# Designing a nanobody against hypoxanthine phosphoribosyltransferase

How can a binder cover a greasy patch while satisfying the charges and backbone groups around it? This site on hypoxanthine phosphoribosyltransferase posed that problem. Hydrophobic strand and loop residues lay beside a helix bearing both acidic and basic side chains.

Target sequence: MREELEEKIEKVLIDEESLTKRIKQLASQINEYYKDKNELVIVGILKGSIMFMAELSKNININCTLEFMDVSSYGASTESSGNVKIMKDLDTDITNKEVLLVEDIIDTGRTLEALRRSLEKRGANSVKIVALLDKPERRLIEIKADWVGFKIPNEFVVGFGLDYNQLYRNLPFIGVLKREVYE

Starting nanobody: QVQLVESGGGSVQAGGSLRLSCAASGKIPRIFSMGWFRQAPGKEREGVAALLTYDDYTYYADSVKGRFTVSLDNAKNTVYLQMNSLKPEDTALYYCAAHEGVINLDNSNLDTLYWGQGTQVTVSA

A model of the two together, with the target as the first chain:
Amino acid sequence: MREELEEKIEKVLIDEESLTKRIKQLASQINEYYKDKNELVIVGILKGSIMFMAELSKNININCTLEFMDVSSYGASTESSGNVKIMKDLDTDITNKEVLLVEDIIDTGRTLEALRRSLEKRGANSVKIVALLDKPERRLIEIKADWVGFKIPNEFVVGFGLDYNQLYRNLPFIGVLKREVYE
Amino acid sequence: QVQLVESGGGSVQAGGSLRLSCAASGKIPRIFSMGWFRQAPGKEREGVAALLTYDDYTYYADSVKGRFTVSLDNAKNTVYLQMNSLKPEDTALYYCAAHEGVINLDNSNLDTLYWGQGTQVTVSA
């Protein structure tokens, strides 16, 4: 039962109402930035961005295509290559399109930077990044999202799409997972 | 235990300015956000402004947006509220608040906050 998962939460870091309000603010900023464009390709990075992508996209006023990618951090273990393995790619051509990557959390930044460069190489007019969460203390490379919901401390967070062992994604809030669960 | 001590309250004419301070002391191991609430006589306590201690994100109640600015001095563990263009309806007891998560200015999580004693702000017409 979801209530049993909630017992594993040390504290609620960001409640559902706060998430909703901040995501609406992010959407408003994004709408203003793209106000003179005819369309926007919004790309959610599976699986963690699923709830953020859903909430964000319904507040976007611009004609948009919703796309998803599934990329594996598994291939990124060879850090010198900078390669990512794409498990599911885009369905549409992004040549000369405005692209907005939607990410749940920026941790080390390596996979996201490699993905941004790959999409630019495909001929996208621009590739911008919105992240719900940012852990700047975990950064291995210098990358910045163009919009960030919340900067957070180096805590193990779950909920609102973020998981531990595929669980906790359906919690409507961001919570700090109790240490005994993952250690 | 977290202790919060407000200062800077007082009386001012409408259109004037005041700056409130809130010094945090004691054990502050997990404070993620700090902010300000206020309570006018006969009214419910309401959120005014807040910020995240790990971020430059500040947020405000609609009634004060554009007039009030919240800021943090991490070196002094002190949060400030700069109040400009004050109106008589801003008259209230102002409370500093701290939270281990995100403060919700719409009062949905008041029981989980740490509170100061309050400082009075009075705005005369």

Residues are numbered sequentially along each chain, without an antibody numbering scheme. All structures and binding effects here were computed, and only experiments could confirm them.

At the start, the binder's CDR1 and CDR2 lay largely against the target's F150–P153 loop, with CDR1 residue R30 pairing with target E10. CDR3 met the strand at target L13 and the helix beyond it. Each variant was made from the running best, initially this design.

## 1. I103→T

With I103→T, the running best was predicted to remain by far the better binder. In CDR3, I103 had only grazed target S18, and the smaller, more polar threonine left the complex without a reliable pose. So light a contact did not explain the loss; isoleucine may have helped shape the loop.

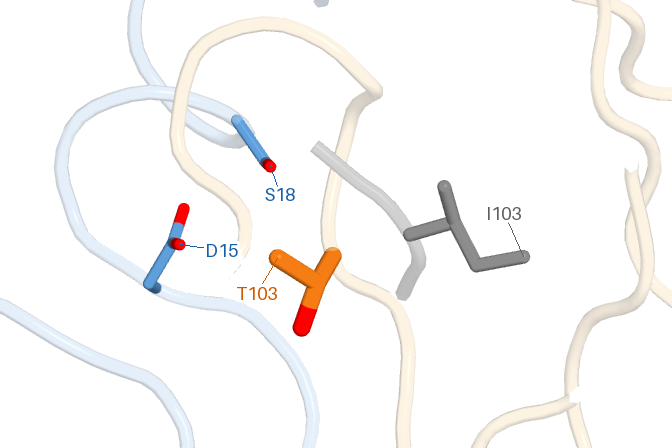
I103→T overlaid on the earlier pose near target D15 and S18, with the old side chain gray, the new one orange and target residues blue. In every panel, a dashed line is a polar contact in that particular model; the text counts only contacts that most of the models share.

## 2. D55→Y

As a result of D55→Y, predicted affinity fell sharply. CDR2 residue D55 had rested against target K151 and hydrogen-bonded to its backbone. The variant could not be placed confidently, perhaps because a bulky ring could not reproduce that short polar contact.

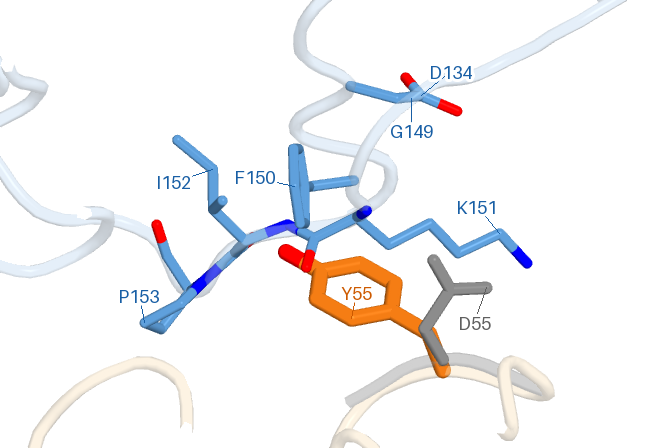
D55→Y overlaid on the earlier pose, with target D134 and G149–P153.

## 3. E100→P

Modeling suggested that, upon E100→P, the binder lost much of its affinity. E100, in CDR3, had only brushed target K11 and L13, and no dependable pose emerged with proline. Losing a negative charge near the lysine could have mattered, as could constraining the backbone.

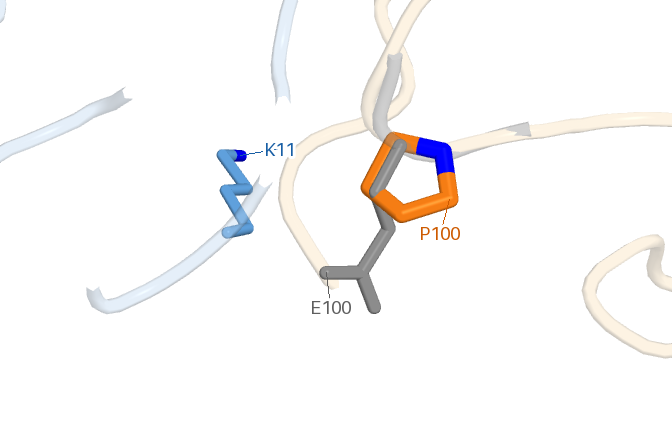
E100→P overlaid on the earlier pose beside target K11.

## 4. Y54→F

The Y54→F variant was set against the running best, and its predicted binding was about the same. Either ring at this CDR2 position lay against target P153, so the hydroxyl appeared dispensable. Elsewhere, binder R30 and E100 gained salt bridges to target E155 and K11, and binder N104 a hydrogen bond to target D15, without a clear benefit. Tyrosine stayed.

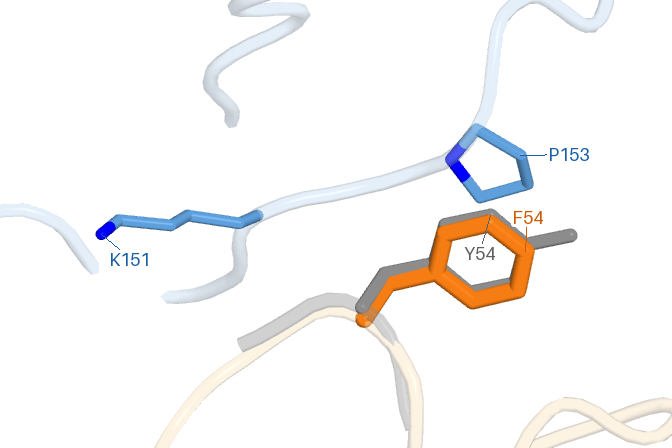
Y54→F beside target K151 and P153.

## 5. G101→D

Adopting G101→D would have left the binder far behind the running best, according to the prediction. CDR3 residue G101 had skimmed target V12 and L13, and aspartate gave no trustworthy pose. The neighboring binder residue, V102, hydrogen-bonded to target L13 backbone to backbone, so a charged side chain may have crowded that close approach.

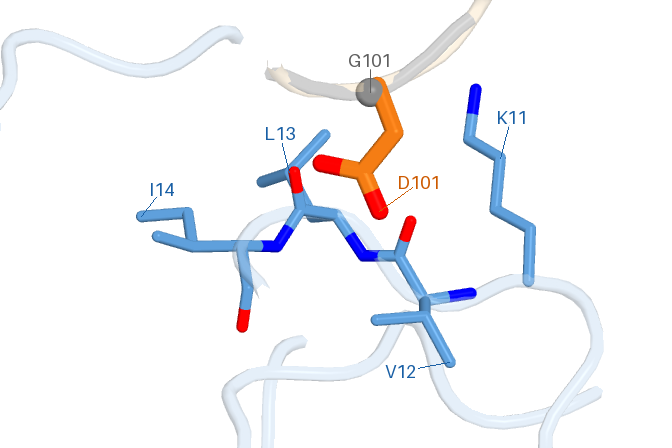
G101→D overlaid on the earlier pose along target K11–I14.

## 6. Y54→K

Following Y54→K, computed affinity dropped steeply. Tyrosine had covered target P153, whereas the lysine variant found no convincing placement. Since phenylalanine had been tolerated, the likely difficulty was putting a flexible, positive side chain on a nonpolar surface next to target K151.

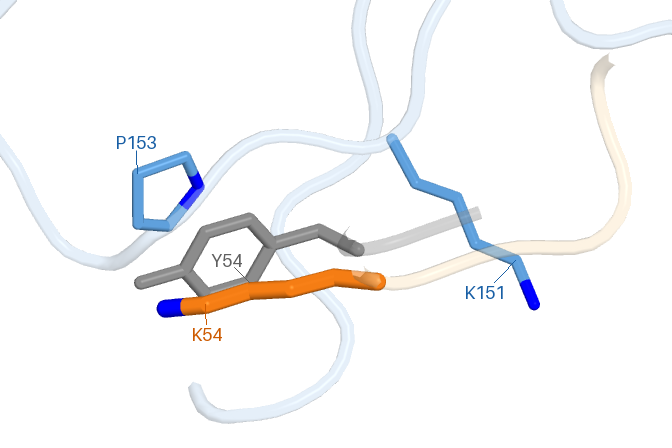
Y54→K overlaid on the earlier pose near target K151 and P153.

## 7. D55→L

Modeling indicated that D55→L cost the binder much of its affinity. The pose again became uncertain. Leucine is closer to aspartate in shape than tyrosine is, but its side chain cannot hydrogen-bond to the backbone of target K151. Together, the two replacements suggested a need for a compact polar group, possibly a negative one.

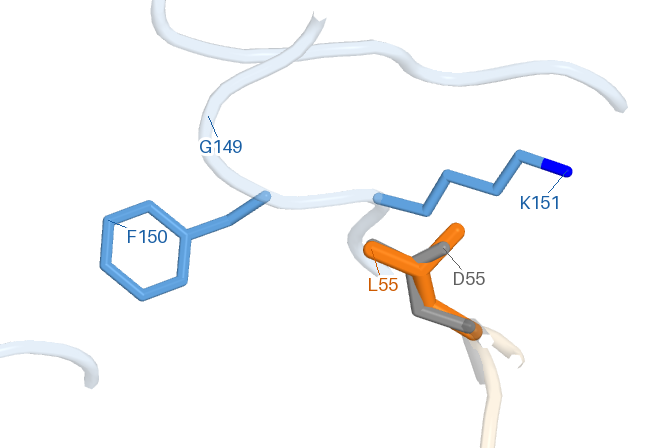
D55→L overlaid on the earlier pose beside target G149, F150 and K151.

## 8. E100→S

Compared with the running best, the E100→S variant showed far inferior predicted binding. Glutamate's light contacts with target K11 and L13 gave way to an unresolved pose. Serine lacks proline's rigidity, so backbone constraint could not explain both results. The common loss was a long acidic side chain within reach of K11.

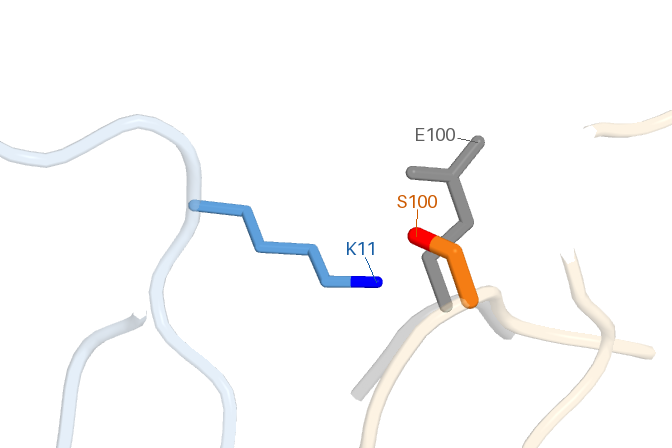
E100→S overlaid on the earlier pose beside target K11.

## 9. D106→V

With D106→V, the running best was predicted to be outperformed. In CDR3, D106 had formed a salt bridge with target K21 but also sat near the like charge of target E17. Valine gave up the bridge and merely grazed E17. Meanwhile, binder E100 paired with target K11, and binder N104 and N107 gained hydrogen bonds to target D15 and E17, respectively.

Relieving the repulsion probably outweighed the lost bridge: a charge has to suit all its neighbors. The change was carried forward.

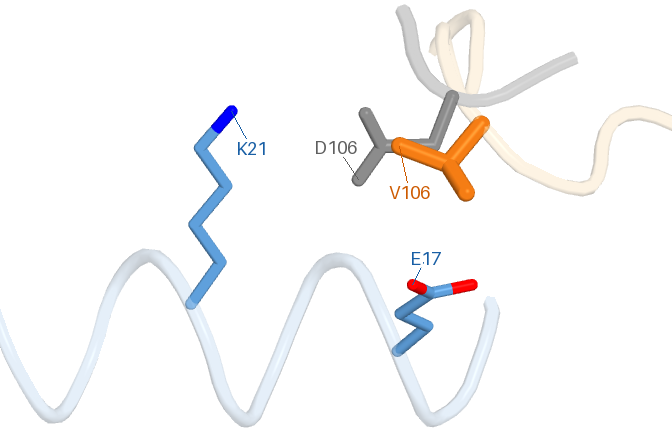
D106→V beside target E17 and K21.

## 10. F32→Y

As a result of F32→Y, predicted affinity increased. CDR1 residue F32 had nestled against target L13, I152 and P153. Tyrosine preserved that packing, reached target K151 and hydrogen-bonded to its backbone, while binder Y54 gained contact with target E137. The added hydroxyl apparently supplied a polar anchor without sacrificing the ring's fit. This variant became the running best.

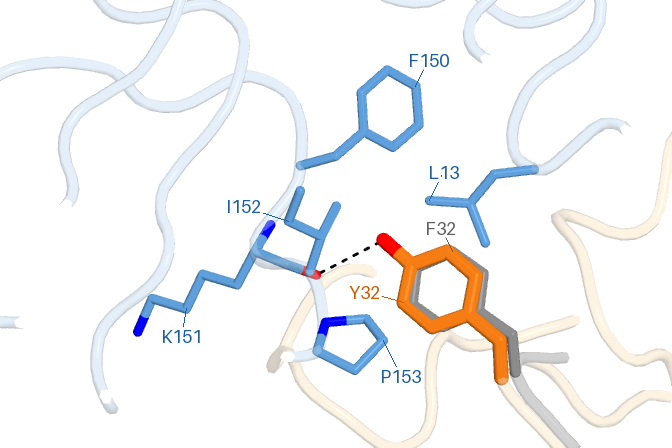
F32→Y with target L13 and F150–P153.

## 11. V106→Y

Modeling suggested that, upon V106→Y, the binder retained its affinity. Valine's glancing contact with target E17 was exchanged for tyrosine packing against target K21. That such different neutral residues performed alike supported the idea that removing aspartate's charge had been what counted. Valine was retained.

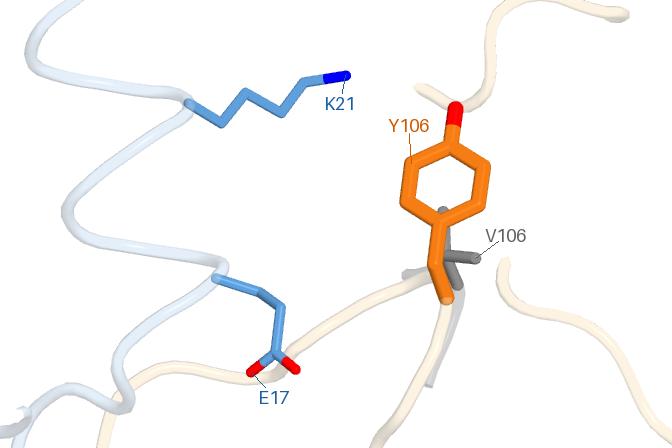
V106→Y beside target E17 and K21.

## 12. Y54→L

The Y54→L variant was set against the running best, and its computed binding was superior. By then, Y54 packed against target E137, K151, I152 and P153 and hydrogen-bonded to E137. Leucine let go of E137 but kept the rest.

The contacts alone did not explain the gain, though a smaller nonpolar group may have fitted the loop more comfortably. Taken with the phenylalanine and lysine variants, this suggested that hydrophobic character mattered more than a ring. Leucine was carried forward.

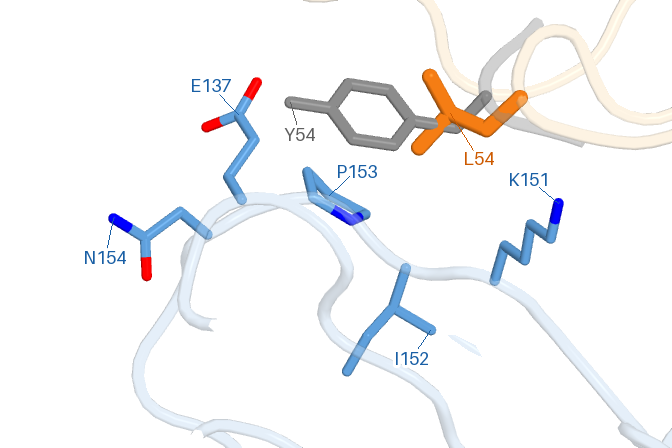
Y54→L with target E137 and K151–N154.

## 13. Y32→N

Had Y32→N gone ahead, predicted binding would have fallen far below that of the running best. Tyrosine had spanned target L13 and K151–P153, whereas asparagine touched only P153 and lost the backbone hydrogen bond to K151. A polar group evidently needed the reach and packing surface of the ring.

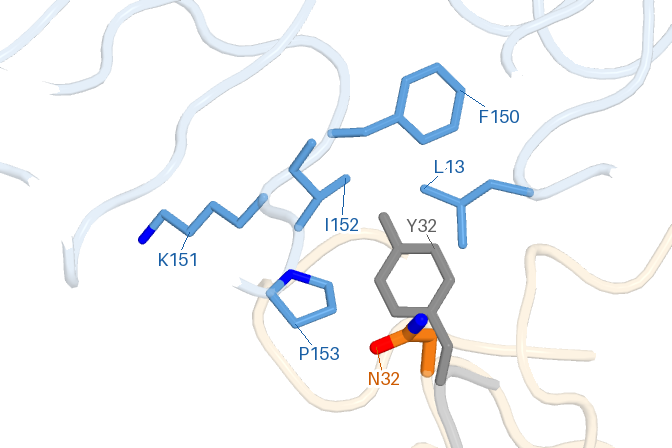
Y32→N with target L13 and F150–P153.

## 14. I103→P

After I103→P, expected affinity decreased greatly. Isoleucine still scarcely met target S18, yet proline, like threonine, yielded no credible pose. The contacts again offered little explanation. Both changes may have disturbed the loop that held binder V102 against the target strand.

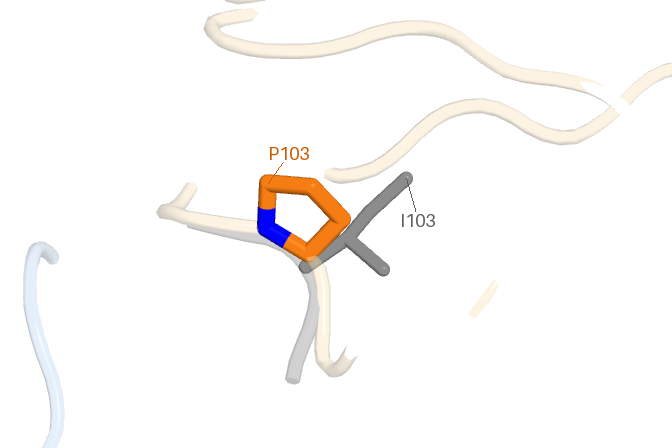
I103→P, with no target residue close enough to be drawn.

## 15. Y57→H

Modeling suggested that the binder lost affinity upon Y57→H. In CDR2, Y57 had lain against target R22, Q25 and F150 and hydrogen-bonded to Q25. Histidine kept only the R22 contact. Its smaller ring seemed unable to bridge the target's helix and loop, and tyrosine stayed.

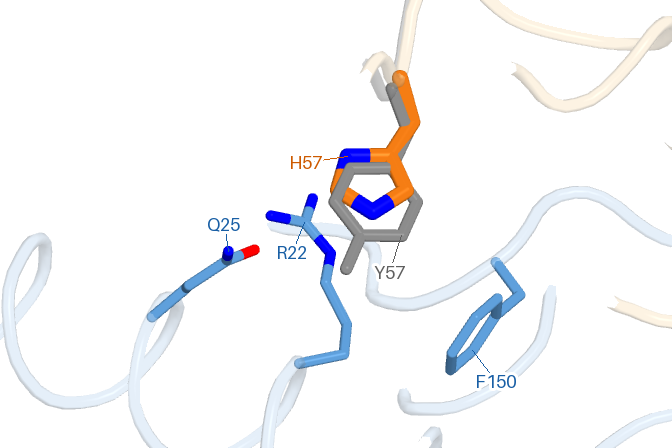
Y57→H among target R22, Q25 and F150.

## 16. N104→R

Set against the running best, the N104→R variant was indistinguishable in predicted binding. CDR3 residue N104 had hydrogen-bonded to target D15 and E17; arginine packed against both and formed a salt bridge with E17. Binder V102 gained contact with target S18 but lost F150, binder Y32 lost its packing on target K151, and binder N107 lost its hydrogen bond to E17. Gains and losses appeared to cancel, so asparagine remained.

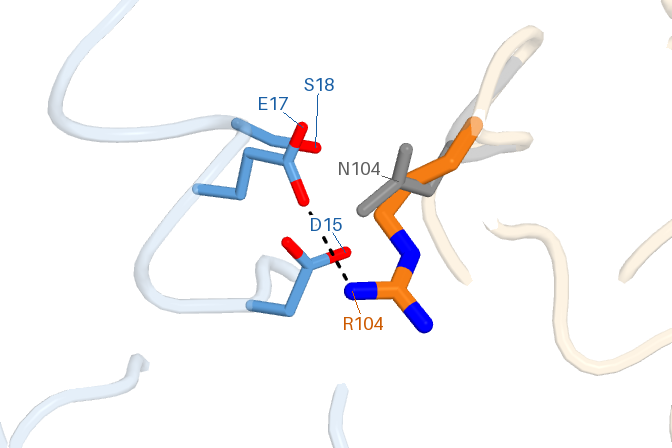
N104→R near target D15, E17 and S18.

## What the target wanted

The best design combined F32→Y + Y54→L + D106→V. It was predicted to bind far better than the start, with a confidently modeled interface.

Final nanobody: QVQLVESGGGSVQAGGSLRLSCAASGKIPRIYSMGWFRQAPGKEREGVAALLTLDDYTYYADSVKGRFTVSLDNAKNTVYLQMNSLKPEDTALYYCAAHEGVINLVNSNLDTLYWGQGTQVTVSA

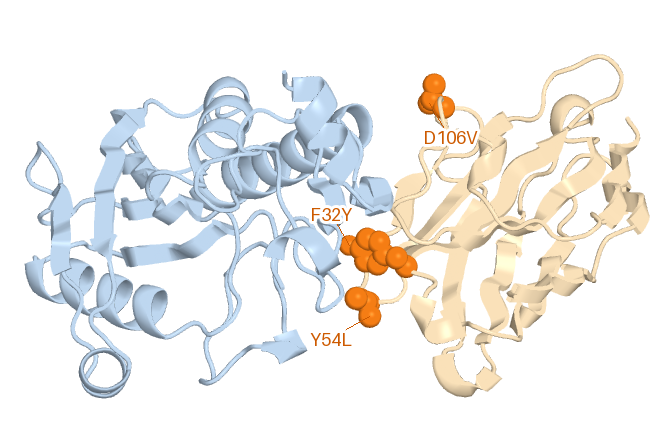
The final complex, with the target pale blue, the binder pale orange and side chains differing from the start as orange spheres.

Against the target's F150–P153 loop, the predictions favored hydrophobic packing with backbone hydrogen bonds: tyrosine at binder position 32, leucine at 54 and aspartate at 55. Tyrosine at 57 linked that loop to the helix. Binder L52 and V102 also contacted target F150, and V102 bonded to the strand backbone, though neither was varied.

In CDR3, the predictions favored glutamate at 100 for target K11, glycine at 101 and isoleucine at 103. Near target D15 and E17, they accepted asparagine or arginine at 104 and preferred a neutral residue at 106, with binder N107 bonding to E17 in the final design. They argued against shorter side chains at 32 or 57, positive charge at 54, hydrophobic bulk at 55, negative charge at 101 or 106, and treating lightly contacting CDR3 residues as free to change.